# Fitting a minibinder to a Pantoea tail fiber assembly protein

A lysine on one of the target's helices stands out at this site, its charged tip lying next to a patch of nonpolar side chains. The target is a tail fiber assembly protein from Pantoea, possibly just one domain of it, and the binder is a 69-residue helical miniprotein. Every structure and outcome here comes from computation, not from measured binding.

Target: MTFALVQDGKVISCIVWDGPDASPMTFDEGITAIEITESQPVGVGYTYSDGEFKPPELTKEEVQQQKQQMMTNNAGQKDSLMSEASSKIAVLQDAVDLEIATDEEAIALPLWKKYRVILSRINPGTTDKINWPDKPAT

Starting binder: DEVERVFSEYFEAFAELFDSDAYNEEEIDELIEIVREVAKELGISVTEAMRLFMAFWREYAEYLRRLER

This is the structural model for those sequences.
Amino acid sequence: MTFALVQDGKVISCIVWDGPDASPMTFDEGITAIEITESQPVGVGYTYSDGEFKPPELTKEEVQQQKQQMMTNNAGQKDSLMSEASSKIAVLQDAVDLEIATDEEAIALPLWKKYRVILSRINPGTTDKINWPDKPAT
Amino acid sequence: DEVERVFSEYFEAFAELFDSDAYNEEEIDELIEIVREVAKELGISVTEAMRLFMAFWREYAEYLRRLER
Repeated sequence: MTFALVQDGKVISCIVWDGPDASPMTFDEGITAIEITESQPVGVGYTYSDGEFKPPELTKEEVQQQKQQMMTNNAGQKDSLMSEASSKIAVLQDAVDLEIATDEEAIALPLWKKYRVILSRINPGTTDKINWPDKPAT
Repeated sequence: DEVERVFSEYFEAFAELFDSDAYNEEEIDELIEIVREVAKELGISVTEAMRLFMAFWREYAEYLRRLER
């Protein structure tokens, strides 16, 4: 069994222990052992309050770094999706222009164009969560 | 008149599907079916039927924007 040792609302250690019934132990004053399962994401630095574990608070610098990384990742995602859409559209447009498009290609072309327009309007630097449009299932 | 009659049967369904922000496989198949049926009834290619739907869509979208004023 795994236990989180909590002091002053913070997880200070995690131990493997058979529990108080099988292996009595005395902890220093102010320390409480809380049984945790392997599925619970708990570690040193987590906080514990009202029966809930929460991840450690980030510093102001760490928060700013996460924001910048997120905006960089979102910009890369937008660029990748725009490039993919543009490549799909180019081939579909050629097929339509040459009058050799299949039925599926003829219908896919306007759908991909609409998708790319929606993508183009997304600002990767301004939101906490971006709702990326779904690709046409072609 | 024949073009108008055929499109009036299908255009609402087309417009609802085309205006969607999500195009799963079932919605794509339904769009294909609509455009194929119109192509068959008018005796034209699917490519040309789709061009006509897009022409009507542009006119319909323009009409709706005028109503919003």

Residues numbered up to 69 below are the binder's, and higher numbers are the target's. At the start, Phe18 and Tyr23 engage that lysine, Lys114, helices 2 and 3 cover Ile107, Pro110 and Leu111, and Arg36 pairs with Asp103 and Glu104. Each variant is built from and compared with the incumbent, the best design so far.

## The rim of the interface

Problem: What do S20D, D21H, I32P and T47Q do to the starting design?

Solution: The predicted effect is strongly negative, and no reliable pose emerges. Loop residue Ser20 hydrogen-bonds to Lys114 through its backbone, while Asp21 and Thr47 only graze the target. Ile32 rests on Ile107 from within helix 2, where proline could disrupt the fold, though no mutation is tested alone.

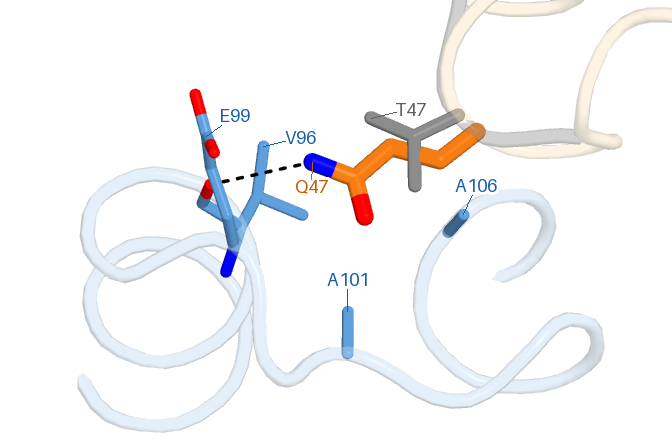
T47Q near the target's Val96, Glu99, Ala101 and Ala106, with the old side chain gray, the new one orange and target residues blue. Throughout, dashed lines are the polar contacts of just the one model drawn; the text follows the consensus of the predictions, so the two can differ.

Problem: How does W57Y, in helix 3, fare?

Solution: It gives a better predicted binder and becomes the incumbent. Neither tryptophan nor the smaller tyrosine touches the target consistently, so contacts do not explain the gain.

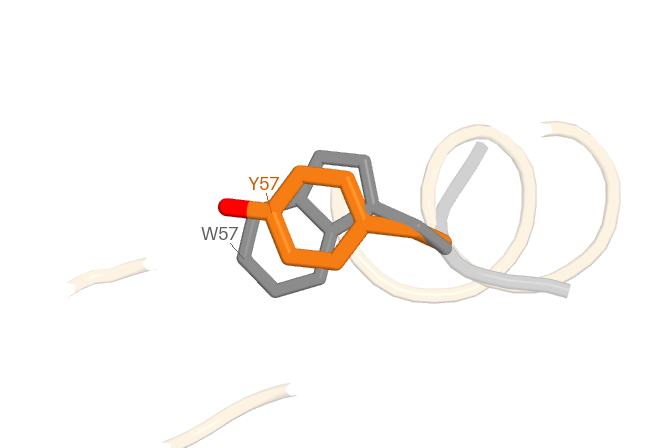
W57Y, with no target residue close enough to draw.

Problem: What follows from F18L and D19E in helix 1?

Solution: This is a poorer predicted binder. Phe18 lies against Pro110, Leu111 and Lys114, whereas leucine keeps only the backbone hydrogen bond to Lys114, and Ser20 loses its own. Position 19 remains marginal, so the missing ring is the likelier cause.

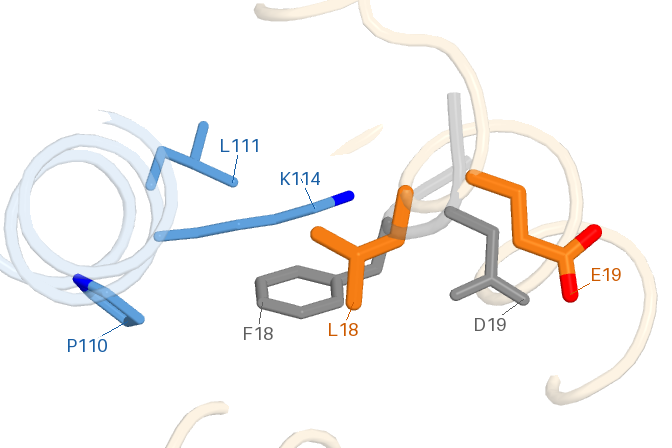
F18L and D19E beside the target's Pro110, Leu111 and Lys114.

## Helix 2 and its neighbors

Problem: Do E2R and I32V make a difference?

Solution: The predicted effect is neutral, and the incumbent stays. Position 2, in helix 1, has no lasting target contact with either charge. The shorter Val32 lets go of Glu104 but holds Ile107, which Val46 now also reaches.

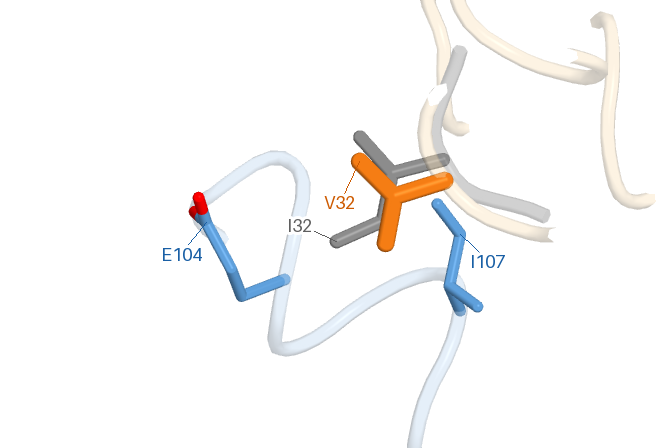
I32V beside the target's Glu104 and Ile107.

Problem: What happens when I28F puts a ring on helix 2?

Solution: Predicted binding is essentially unchanged, so the mutation is not kept. Like isoleucine, phenylalanine touches Leu111 and Thr138, but it trades Ala137 for Glu104, Ile107 and Ala108. Val46 gains Ile107, while Tyr23 loses its packing on Pro136 and backbone bond with Ala137. Gains and losses may cancel.

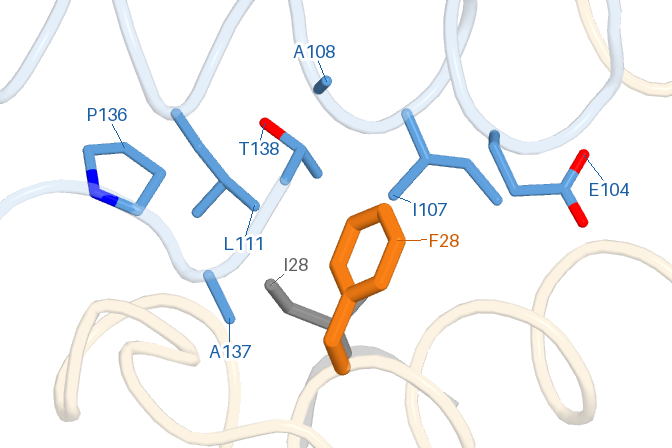
I28F among the target's Glu104, Ile107, Ala108, Leu111 and Pro136 to Thr138.

Problem: How does the design respond to L31Q and R51E?

Solution: It becomes a far poorer predicted binder, with no dependable pose. Leu31 covers Ile107 and Leu111, a greasy surface that would offer glutamine's amide few hydrogen-bond partners. Reversing the charge of Arg51, which brushes Val96 from helix 3, may also contribute.

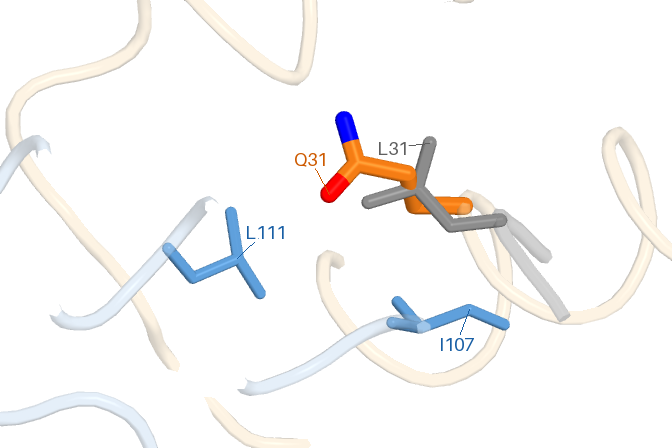
L31Q beside the target's Ile107 and Leu111.

Problem: What comes of two tryptophans, L31W and M50W?

Solution: The predicted effect is sharply negative, and the binder cannot be placed with confidence. In the incumbent, Leu31 meets Ile107 and Leu111, and Met50 in helix 3 meets Ile107 and Pro110. Tryptophan is largely nonpolar too, so bulk at one or both positions is the probable trouble.

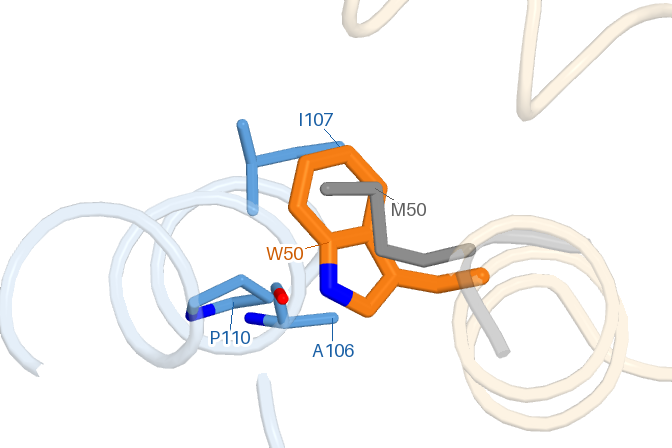
M50W, laid onto the earlier pose, near the target's Ala106, Ile107 and Pro110.

Problem: What is the result of pairing I32V with V46H?

Solution: The pair makes a much poorer predicted binder, without a credible pose. Val32 was tolerated earlier, so suspicion falls on position 46 in helix 3. Valine there sits against Asp103, and a larger, polar ring may not fit.

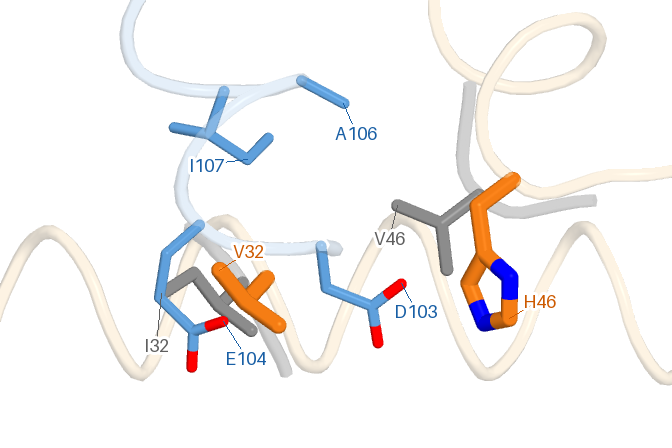
I32V and V46H near the target's Asp103, Glu104, Ala106 and Ile107.

Problem: How do E27V, I28F, I32V and V35M work together in helix 2?

Solution: The predicted effect is positive, and all four enter the incumbent. Phe28 again spreads across Ile107, Ala108 and Leu111, this time without costing Tyr23 its contacts. Val32 and Met35 retain their predecessors' partners, and position 27 stays off the target.

Elsewhere, Phe14 reaches Ile107 and Arg51 forms a salt bridge with Glu99, while Phe18's packing on Lys114, Ser20's bond to it and Met54's contact with Pro110 lapse. The nonpolar side chains may fit better as a set, but none earns individual credit.

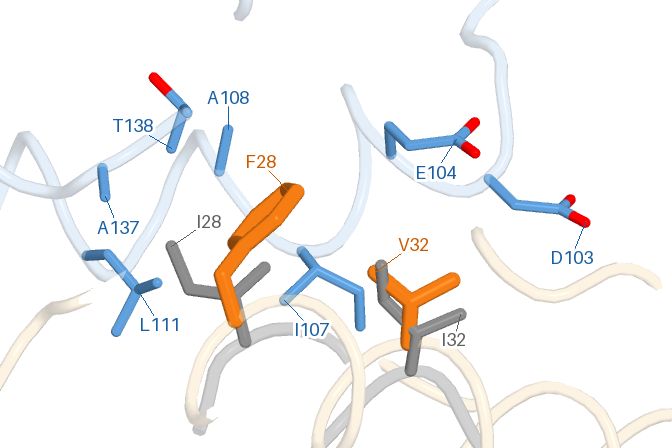
I28F and I32V with target residues including Glu104, Ile107, Ala108 and Leu111.

## Helix 1 and the loop

Problem: What if F14M and F18I replace two rings in helix 1?

Solution: A much poorer predicted binder results. Met14 leaves Ile107, and Ile18 keeps Leu111 and the backbone bond to Lys114 but drops Pro110. Leu31 loses Leu111 and the Arg51 salt bridge goes, although Asp19 now pairs with Lys114 and Met54 regains Pro110. As with leucine, position 18 seems to miss its broad ring.

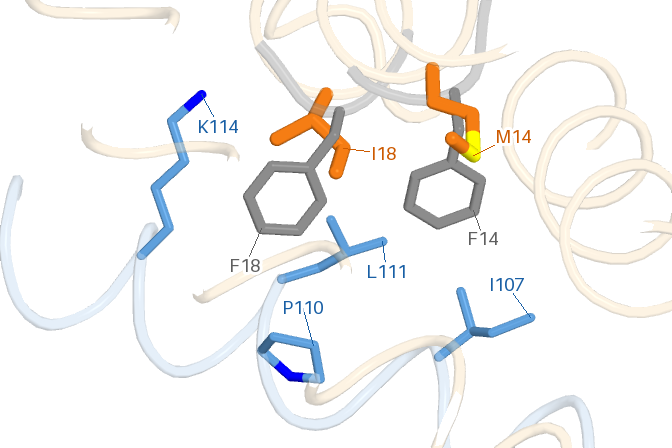
F18I and F14M near the target's Ile107, Pro110, Leu111 and Lys114.

Problem: Where do F14L and the loop mutation N24D lead?

Solution: They yield a better predicted binder, and both are carried forward. Leu14 gives up Ile107, Asp24 skims Ala137 as asparagine did, and Arg51 parts from Glu99. The contacts do not account for the gain, but they suggest that Phe14's ring and that salt bridge are dispensable.

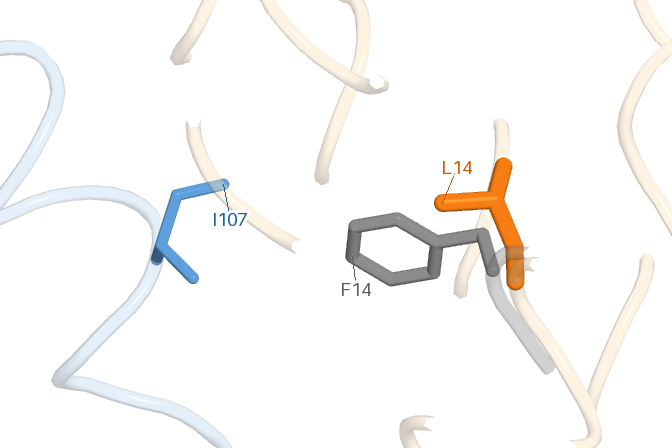
F14L near the target's Ile107.

Problem: What does D24Q do in the loop?

Solution: Its predicted effect is negative. Glutamine, like aspartate, hardly meets Ala137, but neighboring Tyr23 stops packing against Lys114. The short, charged aspartate may help shape the loop that positions the tyrosine.

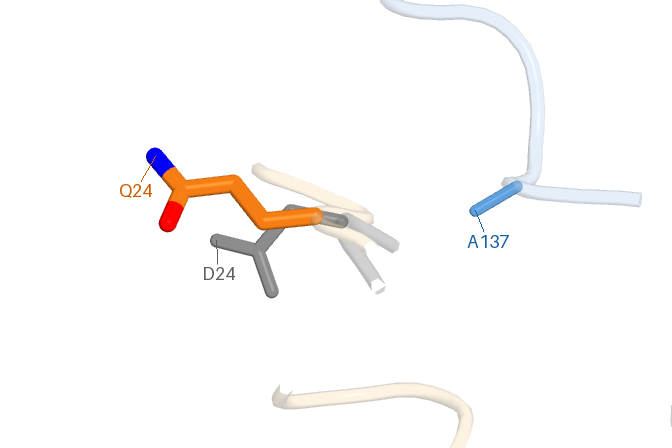
D24Q beside the target's Ala137.

## Across the binding face

Problem: How does a variant with D19E, F28V, L31Y and M54L compare?

Solution: It is a far poorer predicted binder, and its pose shifts. Val28 only brushes Leu111 and Ala137, abandoning Phe28's broad footprint. Tyr31 still meets Ile107 and Leu111, Leu54 settles on Pro110 and Glu19 stays marginal, but Met50 loses Ile107. Shrinking position 28 while enlarging 31 plausibly upsets the fit.

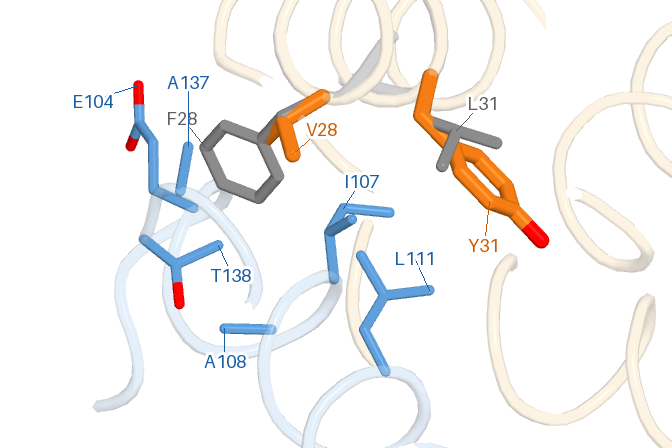
F28V and L31Y with target residues including Ile107, Ala108 and Leu111.

Problem: What happens with Y23H and V32P?

Solution: The predicted effect is heavily negative, and the binder moves. Tyr23 packs against Leu111, Lys114 and Pro136 and hydrogen-bonds with Lys114 and Ala137. Histidine instead meets Pro133 and Asp134, bonding to the latter's backbone. Pro32 keeps only Ile107, and Phe28 slides from Glu104, Ile107 and Ala108 toward Pro136. Losing the tyrosine or distorting helix 2 could each be responsible.

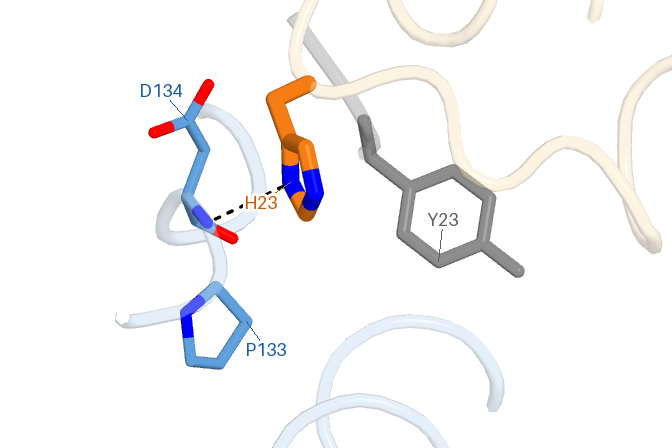
Y23H near the target's Pro133 and Asp134, with the old binder laid onto the new pose.

Problem: What do D24T, E25H, F28I and R36N change?

Solution: Predicted binding stays about level, and the incumbent stands. Positions 24 and 25 still just graze Ala137, Ile28 retreats to Leu111 and Ala137, and Asn36 forfeits the salt bridges to Asp103 and Glu104. Neither those bridges nor Phe28's wider reach appears essential in this combination.

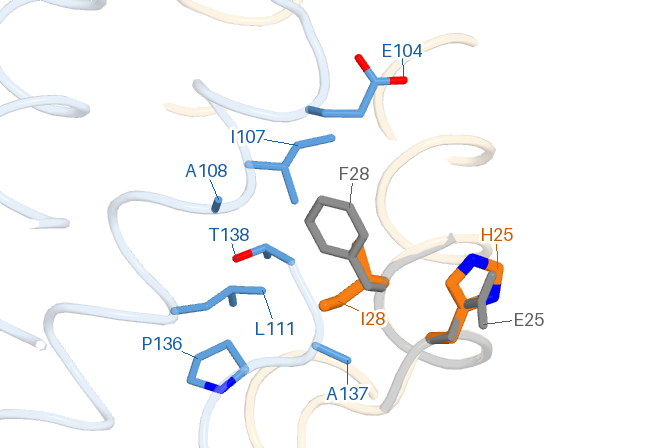
F28I and E25H with target residues including Ile107, Leu111 and Ala137.

Problem: How does helix 2 take F28L, L31K, M35L and R36A?

Solution: The variant is a much poorer predicted binder, with no trustworthy pose. Leucines replace two side chains that cover Ile107, and alanine cannot make Arg36's salt bridges. The leading suspect is Lys31, which would bury a charge against Ile107 and Leu111, though it is not isolated.

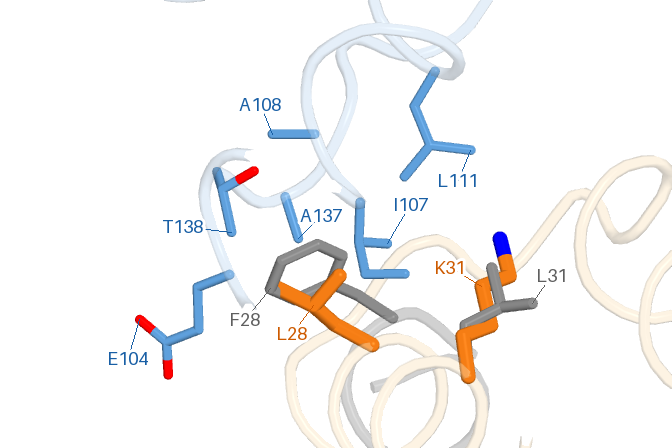
F28L and L31K with target residues including Ile107, Ala108 and Leu111.

Problem: What is the effect of D19F, E25G, V46M and M54K?

Solution: The predicted effect is large and negative. Positions 19 and 25 remain peripheral, and Met46 adds Ala106 to valine's partners, Asp103 and Ile107. Lys54 loses a faint contact with Pro110, and Met50 also comes off that proline. Weaker coverage there, or glycine loosening helix 2, may explain the drop.

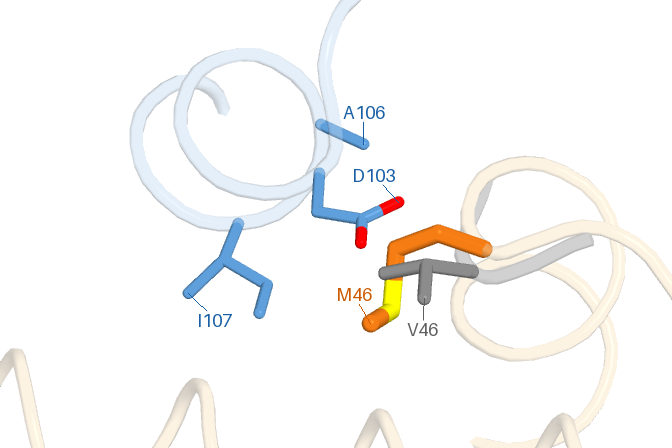
V46M beside the target's Asp103, Ala106 and Ile107.

Problem: How do F18M, R36I, V46M and R51D fare?

Solution: They produce a far poorer predicted binder whose placement is uncertain. Phe18's ring on Leu111 and Lys114 goes, as does Arg36's pairing with Asp103 and Glu104. Position 46 grows beside Ile107, and position 51, near Val96, turns acidic. Any could contribute, though the result echoes earlier losses involving positions 18, 46 and 51.

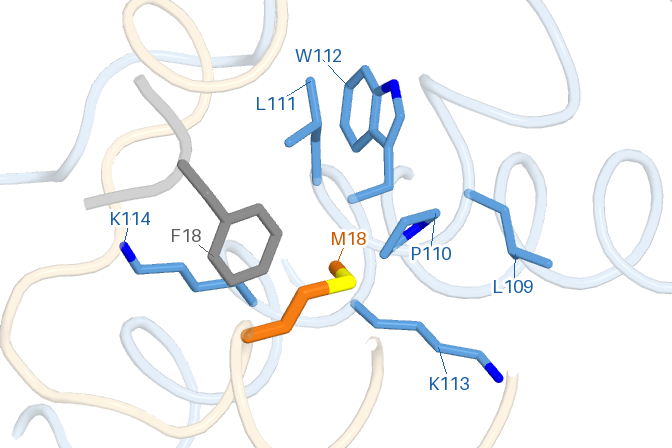
F18M, laid onto the earlier pose, beside the target's Leu109 to Lys114.

## What the target wants

The best design carries F14L, N24D, E27V, I28F, I32V, V35M and W57Y. It is a far better predicted binder than the start, with a confidently modelled interface.

Final binder: DEVERVFSEYFEALAELFDSDAYDEEVFDELVEIMREVAKELGISVTEAMRLFMAFYREYAEYLRRLER

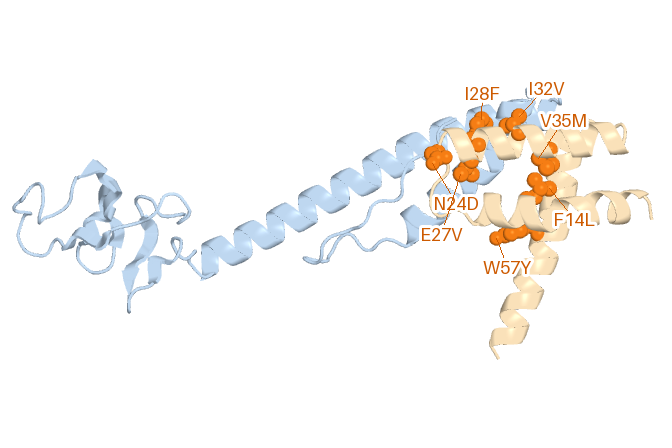
The final complex, target pale blue and binder pale orange, with side chains that differ from the start as orange spheres.

The predictions favor a close nonpolar cover over the target's Ile107, Pro110 and Leu111. Leu31 and Met50 supply medium-sized side chains, with phenylalanine or isoleucine at 28, valine or isoleucine at 32, methionine or valine at 35, and a compact valine at 46. Around Lys114 they favor the rings of Phe18 and Tyr23, together with hydrogen bonds from Phe18's backbone and from the tyrosine. Aspartate is preferred to glutamine at 24, and Arg36 complements Asp103 and Glu104 but seems replaceable.

The predictions argue against proline at 32, polar or bulky residues at 31, larger residues at 46 or 50, nonaromatic ones at 18 and acids at 51. These warnings all come from combined mutations, so each is an inference.